Single substitutions in a nanobody against a bacterial glycosyl hydrolase family 38 C-terminal domain-containing protein

Target sequence, possibly one domain of the protein: MLNVEGDNIILSALKTSEDGKGIILRIYNPTDKDSTAKLRLNFSHKEFSLAKLSEEKIKSLEPESDGYYSIAVPAFKILTFKIEL

Starting nanobody (VHH) sequence: QVQLQESGGGLVMTGGSLRLSCAVSGRTDDLFLVAWFRQAPGKEREFVSGMRWESGITYSADSVKDRFTISRDKTKNTVYLQMNSLKPEDTAVYYCAAEYGYLIRPRITVSGMDYWGQGTQVTVSS

Folding the sequences together gives this model.
Amino acid sequence: MLNVEGDNIILSALKTSEDGKGIILRIYNPTDKDSTAKLRLNFSHKEFSLAKLSEEKIKSLEPESDGYYSIAVPAFKILTFKIEL
Amino acid sequence: QVQLQESGGGLVMTGGSLRLSCAVSGRTDDLFLVAWFRQAPGKEREFVSGMRWESGITYSADSVKDRFTISRDKTKNTVYLQMNSLKPEDTAVYYCAAEYGYLIRPRITVSGMDYWGQGTQVTVSS
């Protein structure tokens, strides 16, 4: 399953991508302070990418050795990710 | 795409100072890190100093952390490397590099950078 950890990090969307080929994960920092999210994907997937709000891929991401992604989430930032299965 | 343009390199005497500039243009949305690397003749490119674009958190290699300071001017989209107390071993081509992705990693490495400038020569004479 998907784990999203972090103080002041809101999971604002988890949905099928517009192109039907994956899952969109959107997180949000509603505070005026920078935060860190820790993400873990406990299921098989082909790629995990940072994406625009339009779902256009920006960059493929790789986890650390413990299977976690440590994501910087600046104040008031909305971040979108695409998970391709 | 981001474009990176270094400037400010040159010849300087041991003990002198120099400030490098990296002008950042193009797509700066989702830009996470801007960093300086250097490559001396016959050596591999190595990390010098870096800064998170949004937060301003800085990183420096141990060999330079007491002498080099990274800073930025977000109104000009420019990152600076102030190099003080220069030594002959600081002679190298200095490269500006950029990373997208908001992924926090334990080390800043050449392979982690998405875009590179063309470099600027710094020569420290004795």

The site comprised several target strands, including residues L50, I58, K59, Y69 to A72, K77 and L79, and loop residues such as K52, E64 and P74. The starting nanobody met it mainly through CDR3, with additional contacts from CDR1 and CDR2. Residues are numbered sequentially along each chain, not by an antibody scheme.

All structures and effects on binding were computed, and none was measured. Each round compared a variant with the parent sequence, meaning the best design up to that point.

Round 1. G112A added a methyl group in CDR3, where the glycine had only grazed target K59. Predicted binding was essentially unchanged, and the parent sequence was kept. The alanine remained at the fringe of K59, while nanobody E54 gained a contact with target K77. This peripheral position appeared to have room for a methyl group but little use for it.

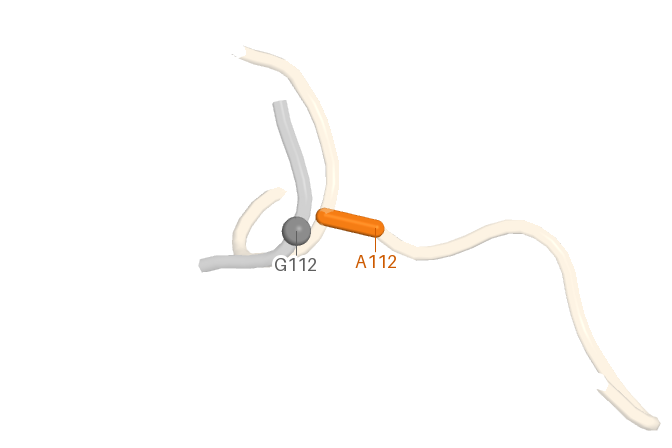
G112A, with no target residue near enough to be drawn; in all close-ups the old side chain is gray, the new one orange and target residues blue. Each close-up shows one of several predicted models, with close polar atoms joined by dashes; the text counts only contacts that most of the models share.

Round 2. Y102Q replaced a CDR3 tyrosine that lay against target L50, A72, P74, K77 and L79, hydrogen-bonded to K77 and paired its backbone with that of A72. Predicted binding was far weaker, and the substitution was dropped. The variant could not be placed reliably on the target. Glutamine can form hydrogen bonds, but it probably could not replace a broad ring on this largely nonpolar patch.

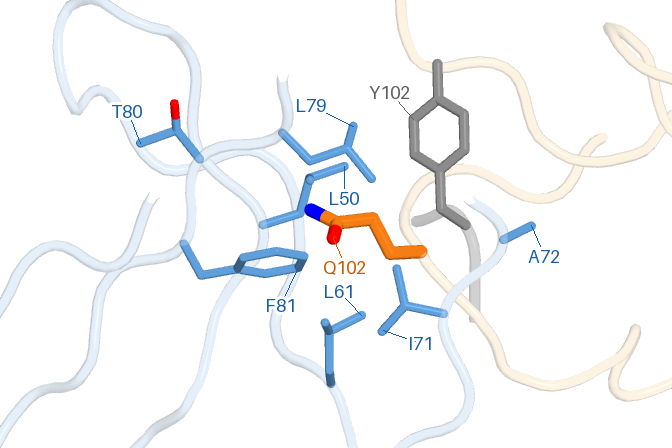
Y102Q laid onto the parent pose, with target residues including L50, I71, A72 and L79.

Round 3. L103T put a smaller, polar side chain in place of the CDR3 leucine resting on target Y69. This was expected to hurt severely and was not retained. No trustworthy model of the complex emerged. Threonine is shorter and branches next to the backbone, so it may have lacked the reach and shape to cover the same hydrophobic surface.

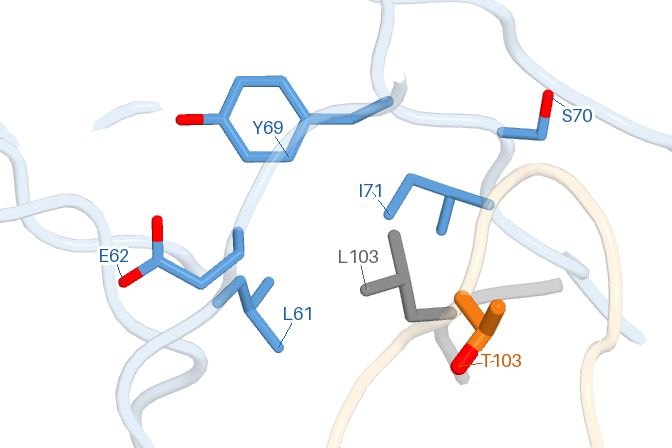
L103T laid onto the parent pose, near target L61, E62, Y69, S70 and I71.

Round 4. P106F exchanged the CDR3 proline that contacted target E64 for an aromatic residue. The variant had weaker predicted binding, so the proline stayed. Despite its size, the phenylalanine made only marginal contact with E64. A nonpolar ring has little to gain beside a carboxylate, and removing the proline may also have loosened the loop.

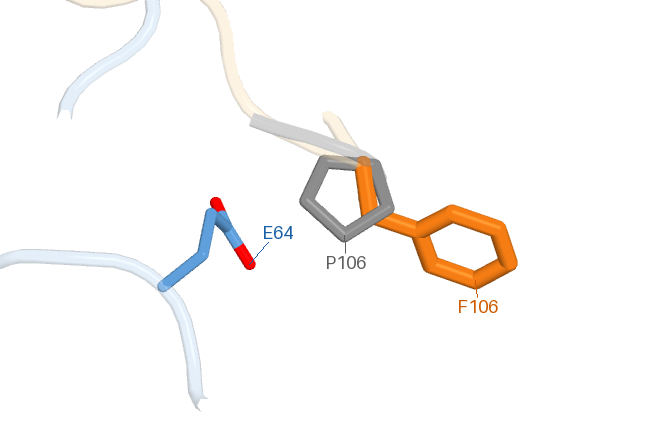
P106F beside target E64.

Round 5. F32L substituted leucine for the CDR1 phenylalanine that sat against target A72. Predicted binding fell sharply, and the parent sequence was retained. The position of the nanobody on the target became uncertain. Hydrophobicity alone was apparently insufficient here, and the flat ring may have been needed to fit against A72 or to support the neighboring loops.

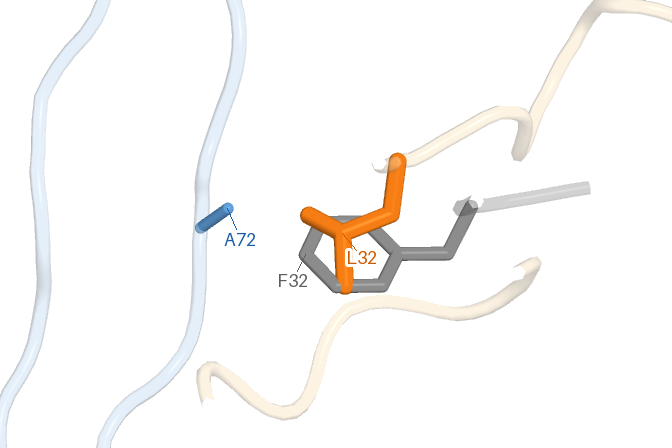
F32L beside target A72.

Round 6. Y100G removed the side chain of a CDR3 tyrosine whose backbone hydrogen-bonded to target K59. The substitution was expected to hurt greatly and was discarded. It yielded no dependable bound arrangement. Glycine keeps the backbone groups needed for that bond, so the likelier causes were added flexibility and the loss of a ring that helped shape CDR3.

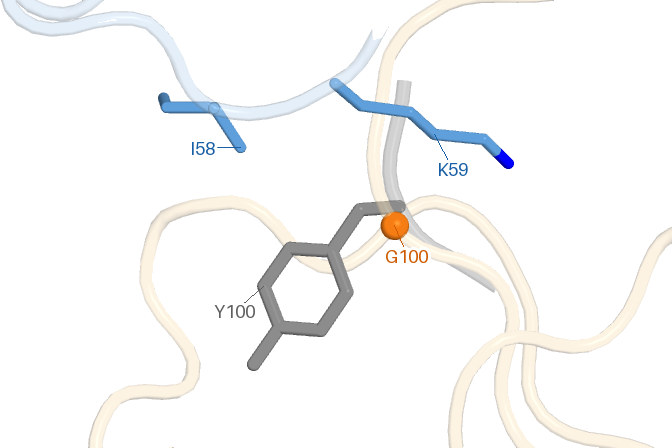
Y100G laid onto the parent pose, near target I58 and K59.

Round 7. D30F replaced a CDR1 aspartate lying against target L50 and I58 with phenylalanine. Predicted binding was stronger, and this variant became the parent sequence. The ring kept both contacts and also reached target K52, although nanobody Y102 lost its contact with L50. An aromatic group plausibly suited the two aliphatic side chains better than a carboxylate, which is costly to shield from water. It could also rest on the hydrocarbon portion of the lysine.

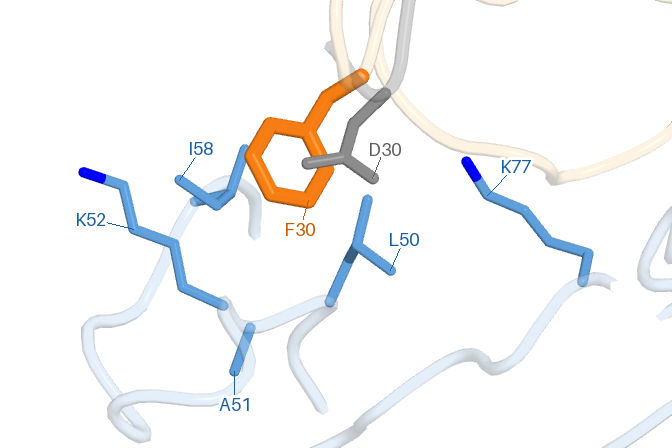
D30F among target L50, A51, K52, I58 and K77.

Round 8. S55H, made on the D30F parent, enlarged a CDR2 serine that only brushed target D34. It was expected to hurt and was not carried forward. The histidine settled against target P74, nanobody E54 lost its own contact with that proline, and nanobody Y102 regained target L50. The new ring seemed to displace an existing contact, although these exchanges did not fully explain the decline.

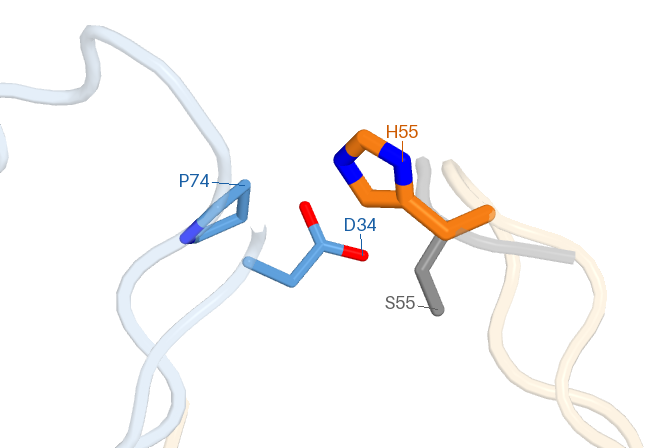
S55H with target D34 and P74.

Round 9. E99W introduced tryptophan at a CDR3 glutamate that had formed a salt bridge with target K59 in the starting design but made only slight contact with it in the current parent. Predicted binding was much weaker, and the glutamate was kept. The complex could not be modelled with confidence. So slight a contact hardly accounted for the loss, suggesting that the bulky ring disturbed the loop or that the negative charge near K59 still mattered.

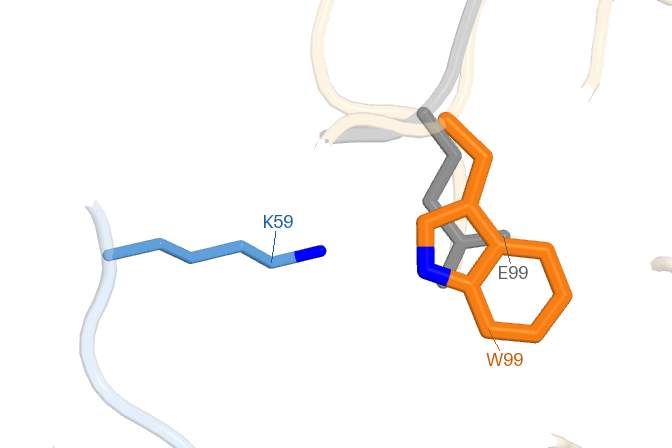
E99W beside target K59.

Round 10. E99F placed a smaller aromatic residue at the same glutamate on the edge of target K59. This too was expected to hurt badly, leaving the parent sequence unchanged. Again, no reliable binding mode was found. Both substitutions at this position removed a charge and added a ring, so the two effects could not be separated.

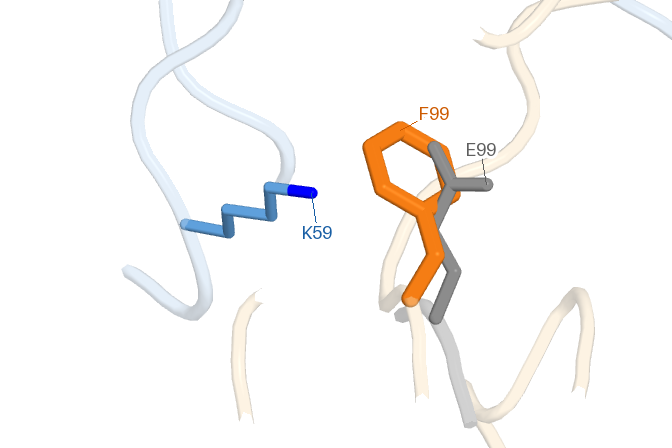
E99F beside target K59.

Round 11. Y102F removed the hydroxyl from the CDR3 tyrosine, which in this parent contacted target A72, P74, K77 and L79, hydrogen-bonded to K77 and paired with the A72 backbone. The substitution was expected to help, and D30F/Y102F became the parent sequence. Phenylalanine kept the backbone pairing and the contacts with P74, K77 and L79. It gained L50 while giving up the packing on A72 and the hydrogen bond to K77. Elsewhere, a salt bridge between nanobody E54 and target K77 disappeared, as did an unfavorable approach of nanobody R105 to the like-charged target K59. Taken with Y102Q, this suggested that the patch called for a hydrophobic ring and did not need a polar tip.

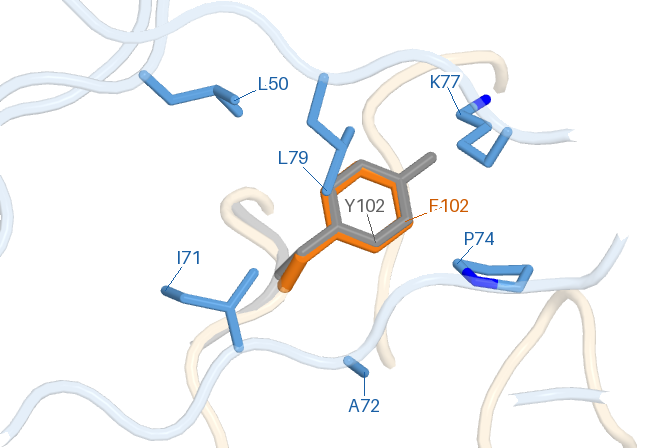
Y102F among target L50, I71, A72, P74, K77 and L79.

Round 12. D114N neutralized the CDR3 aspartate that lay against target K59 and formed a salt bridge with it. Predicted binding dropped steeply, and the substitution was rejected. The asparagine still hydrogen-bonded to K59 and nanobody E99 took up a salt bridge with that lysine, but nanobody F30 lost contact with target L50. Because asparagine is nearly the same shape as aspartate, the charge at this position was probably what counted, and the bridge from E99 did not appear to replace it.

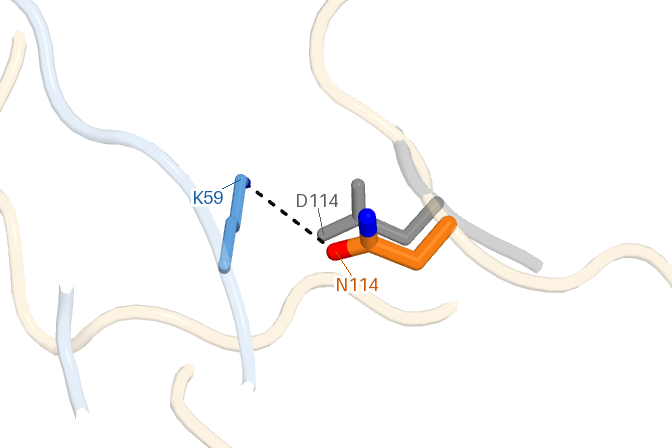
D114N beside target K59.

Round 13. R105N shortened and neutralized a CDR3 arginine that formed a salt bridge with target E64 and a hydrogen bond to the backbone of target E62. A large loss of binding was predicted, so the arginine was retained. The asparagine made neither interaction and scarcely reached E64. This acidic loop of the target seemed to require a long, positively charged partner.

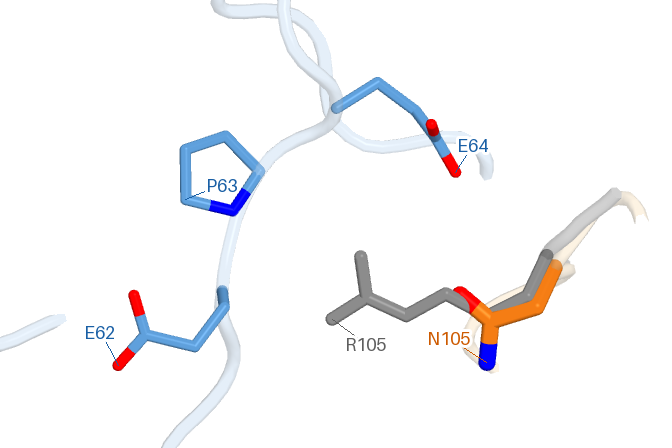
R105N with target E62, P63 and E64.

Round 14. R52D reversed the charge of a CDR2 arginine that had only a glancing contact with target A72. The change was expected to hurt considerably and was set aside. No convincing placement on the target was obtained. Direct contacts did not explain the result, and the arginine may instead have helped organize the nanobody's own loops.

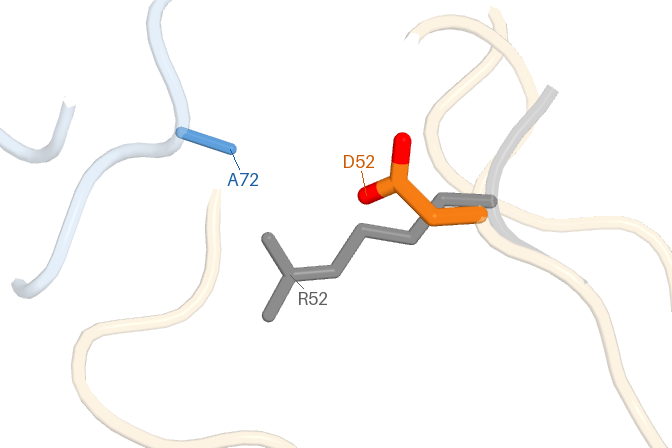
R52D laid onto the parent pose, near target A72.

Round 15. F32I put isoleucine in place of the CDR1 phenylalanine resting on target A72. Predicted binding was far weaker, and the phenylalanine stayed. As with leucine, the bound position was poorly defined. The similar behavior of two aliphatic replacements supported the inference that this position depended on the size or flatness of the ring.

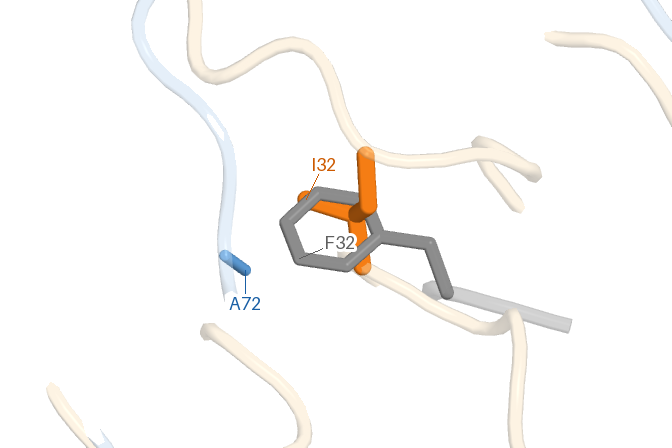
F32I beside target A72.

Round 16. L103F enlarged the CDR3 leucine, which now contacted both target L61 and Y69. It was expected to hurt substantially and was not adopted. The phenylalanine kept L61 but traded Y69 for target I71, and nanobody P106 lost its contact with target E64. The larger ring may have shifted this stretch of CDR3. Since the smaller threonine had also fared poorly, the space appeared closely matched to leucine.

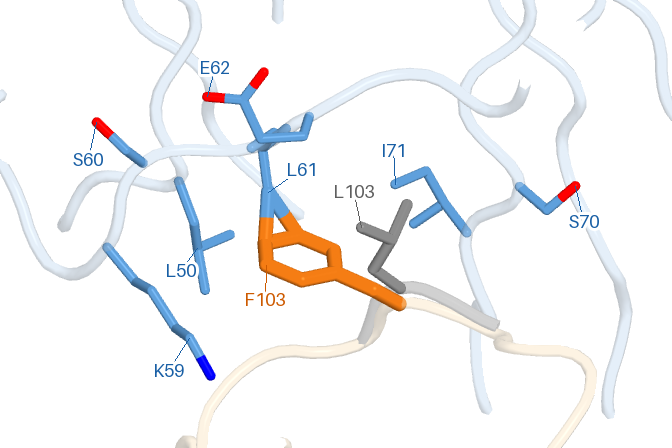
L103F with target residues including L50, K59, L61, S70 and I71.

Round 17. R52G removed the side chain of the CDR2 arginine at the margin of target A72. Predicted binding weakened markedly, and the parent sequence stood. The glycine had no persistent target contact, nanobody F30 lost target L50, and nanobody R105 moved close to the like-charged target K59. These distant changes were consistent with a supporting role for the arginine, and they suggested that the effect of R52D was not due solely to its added negative charge.

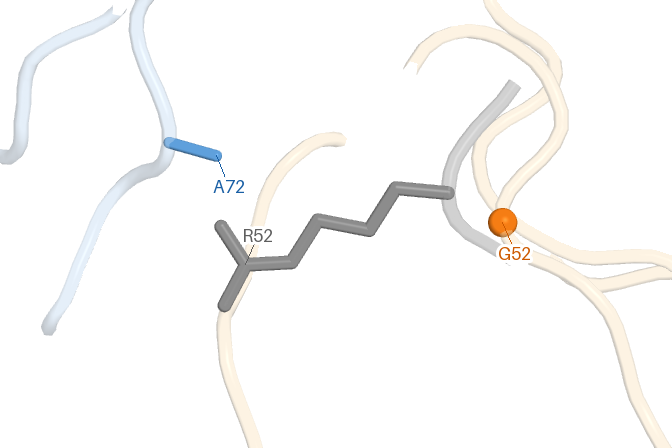
R52G near target A72.

The best design overall was D30F/Y102F. Its predicted binding was far stronger than that of the starting nanobody, and its interface was modelled with confidence.

Final nanobody sequence: QVQLQESGGGLVMTGGSLRLSCAVSGRTDFLFLVAWFRQAPGKEREFVSGMRWESGITYSADSVKDRFTISRDKTKNTVYLQMNSLKPEDTAVYYCAAEYGFLIRPRITVSGMDYWGQGTQVTVSS

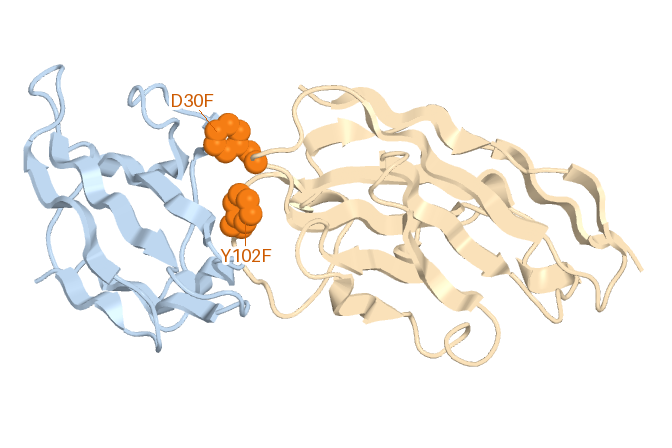
The whole final complex, with the target pale blue, the nanobody pale orange and the side chains changed by D30F/Y102F shown as orange spheres.

The predictions favored a binder that covered the target's nonpolar strand surface with well-fitted hydrophobic side chains. Phenylalanine was preferred at nanobody position 30, against target L50, K52 and I58, at position 32, against target A72, and at position 102, against target L50, P74, K77 and L79. Leucine fitted best at position 103, against target L61 and Y69. The final model also had backbone hydrogen bonds from nanobody F102 and I104 to target A72 and S70, and from nanobody Y100 to target K59, although I104 was never varied.

Around this core, the predictions favored complementary charges, with nanobody D114 facing target K59 and nanobody R105 facing target E64. They also favored keeping nanobody R52, E99, Y100 and P106, whose value may have lain partly in shaping the loops. They argued against neutralizing either salt bridge, replacing the rings at positions 32 and 102 with nonaromatic side chains, shrinking or enlarging position 103, and adding rings at positions 55, 99 or 106.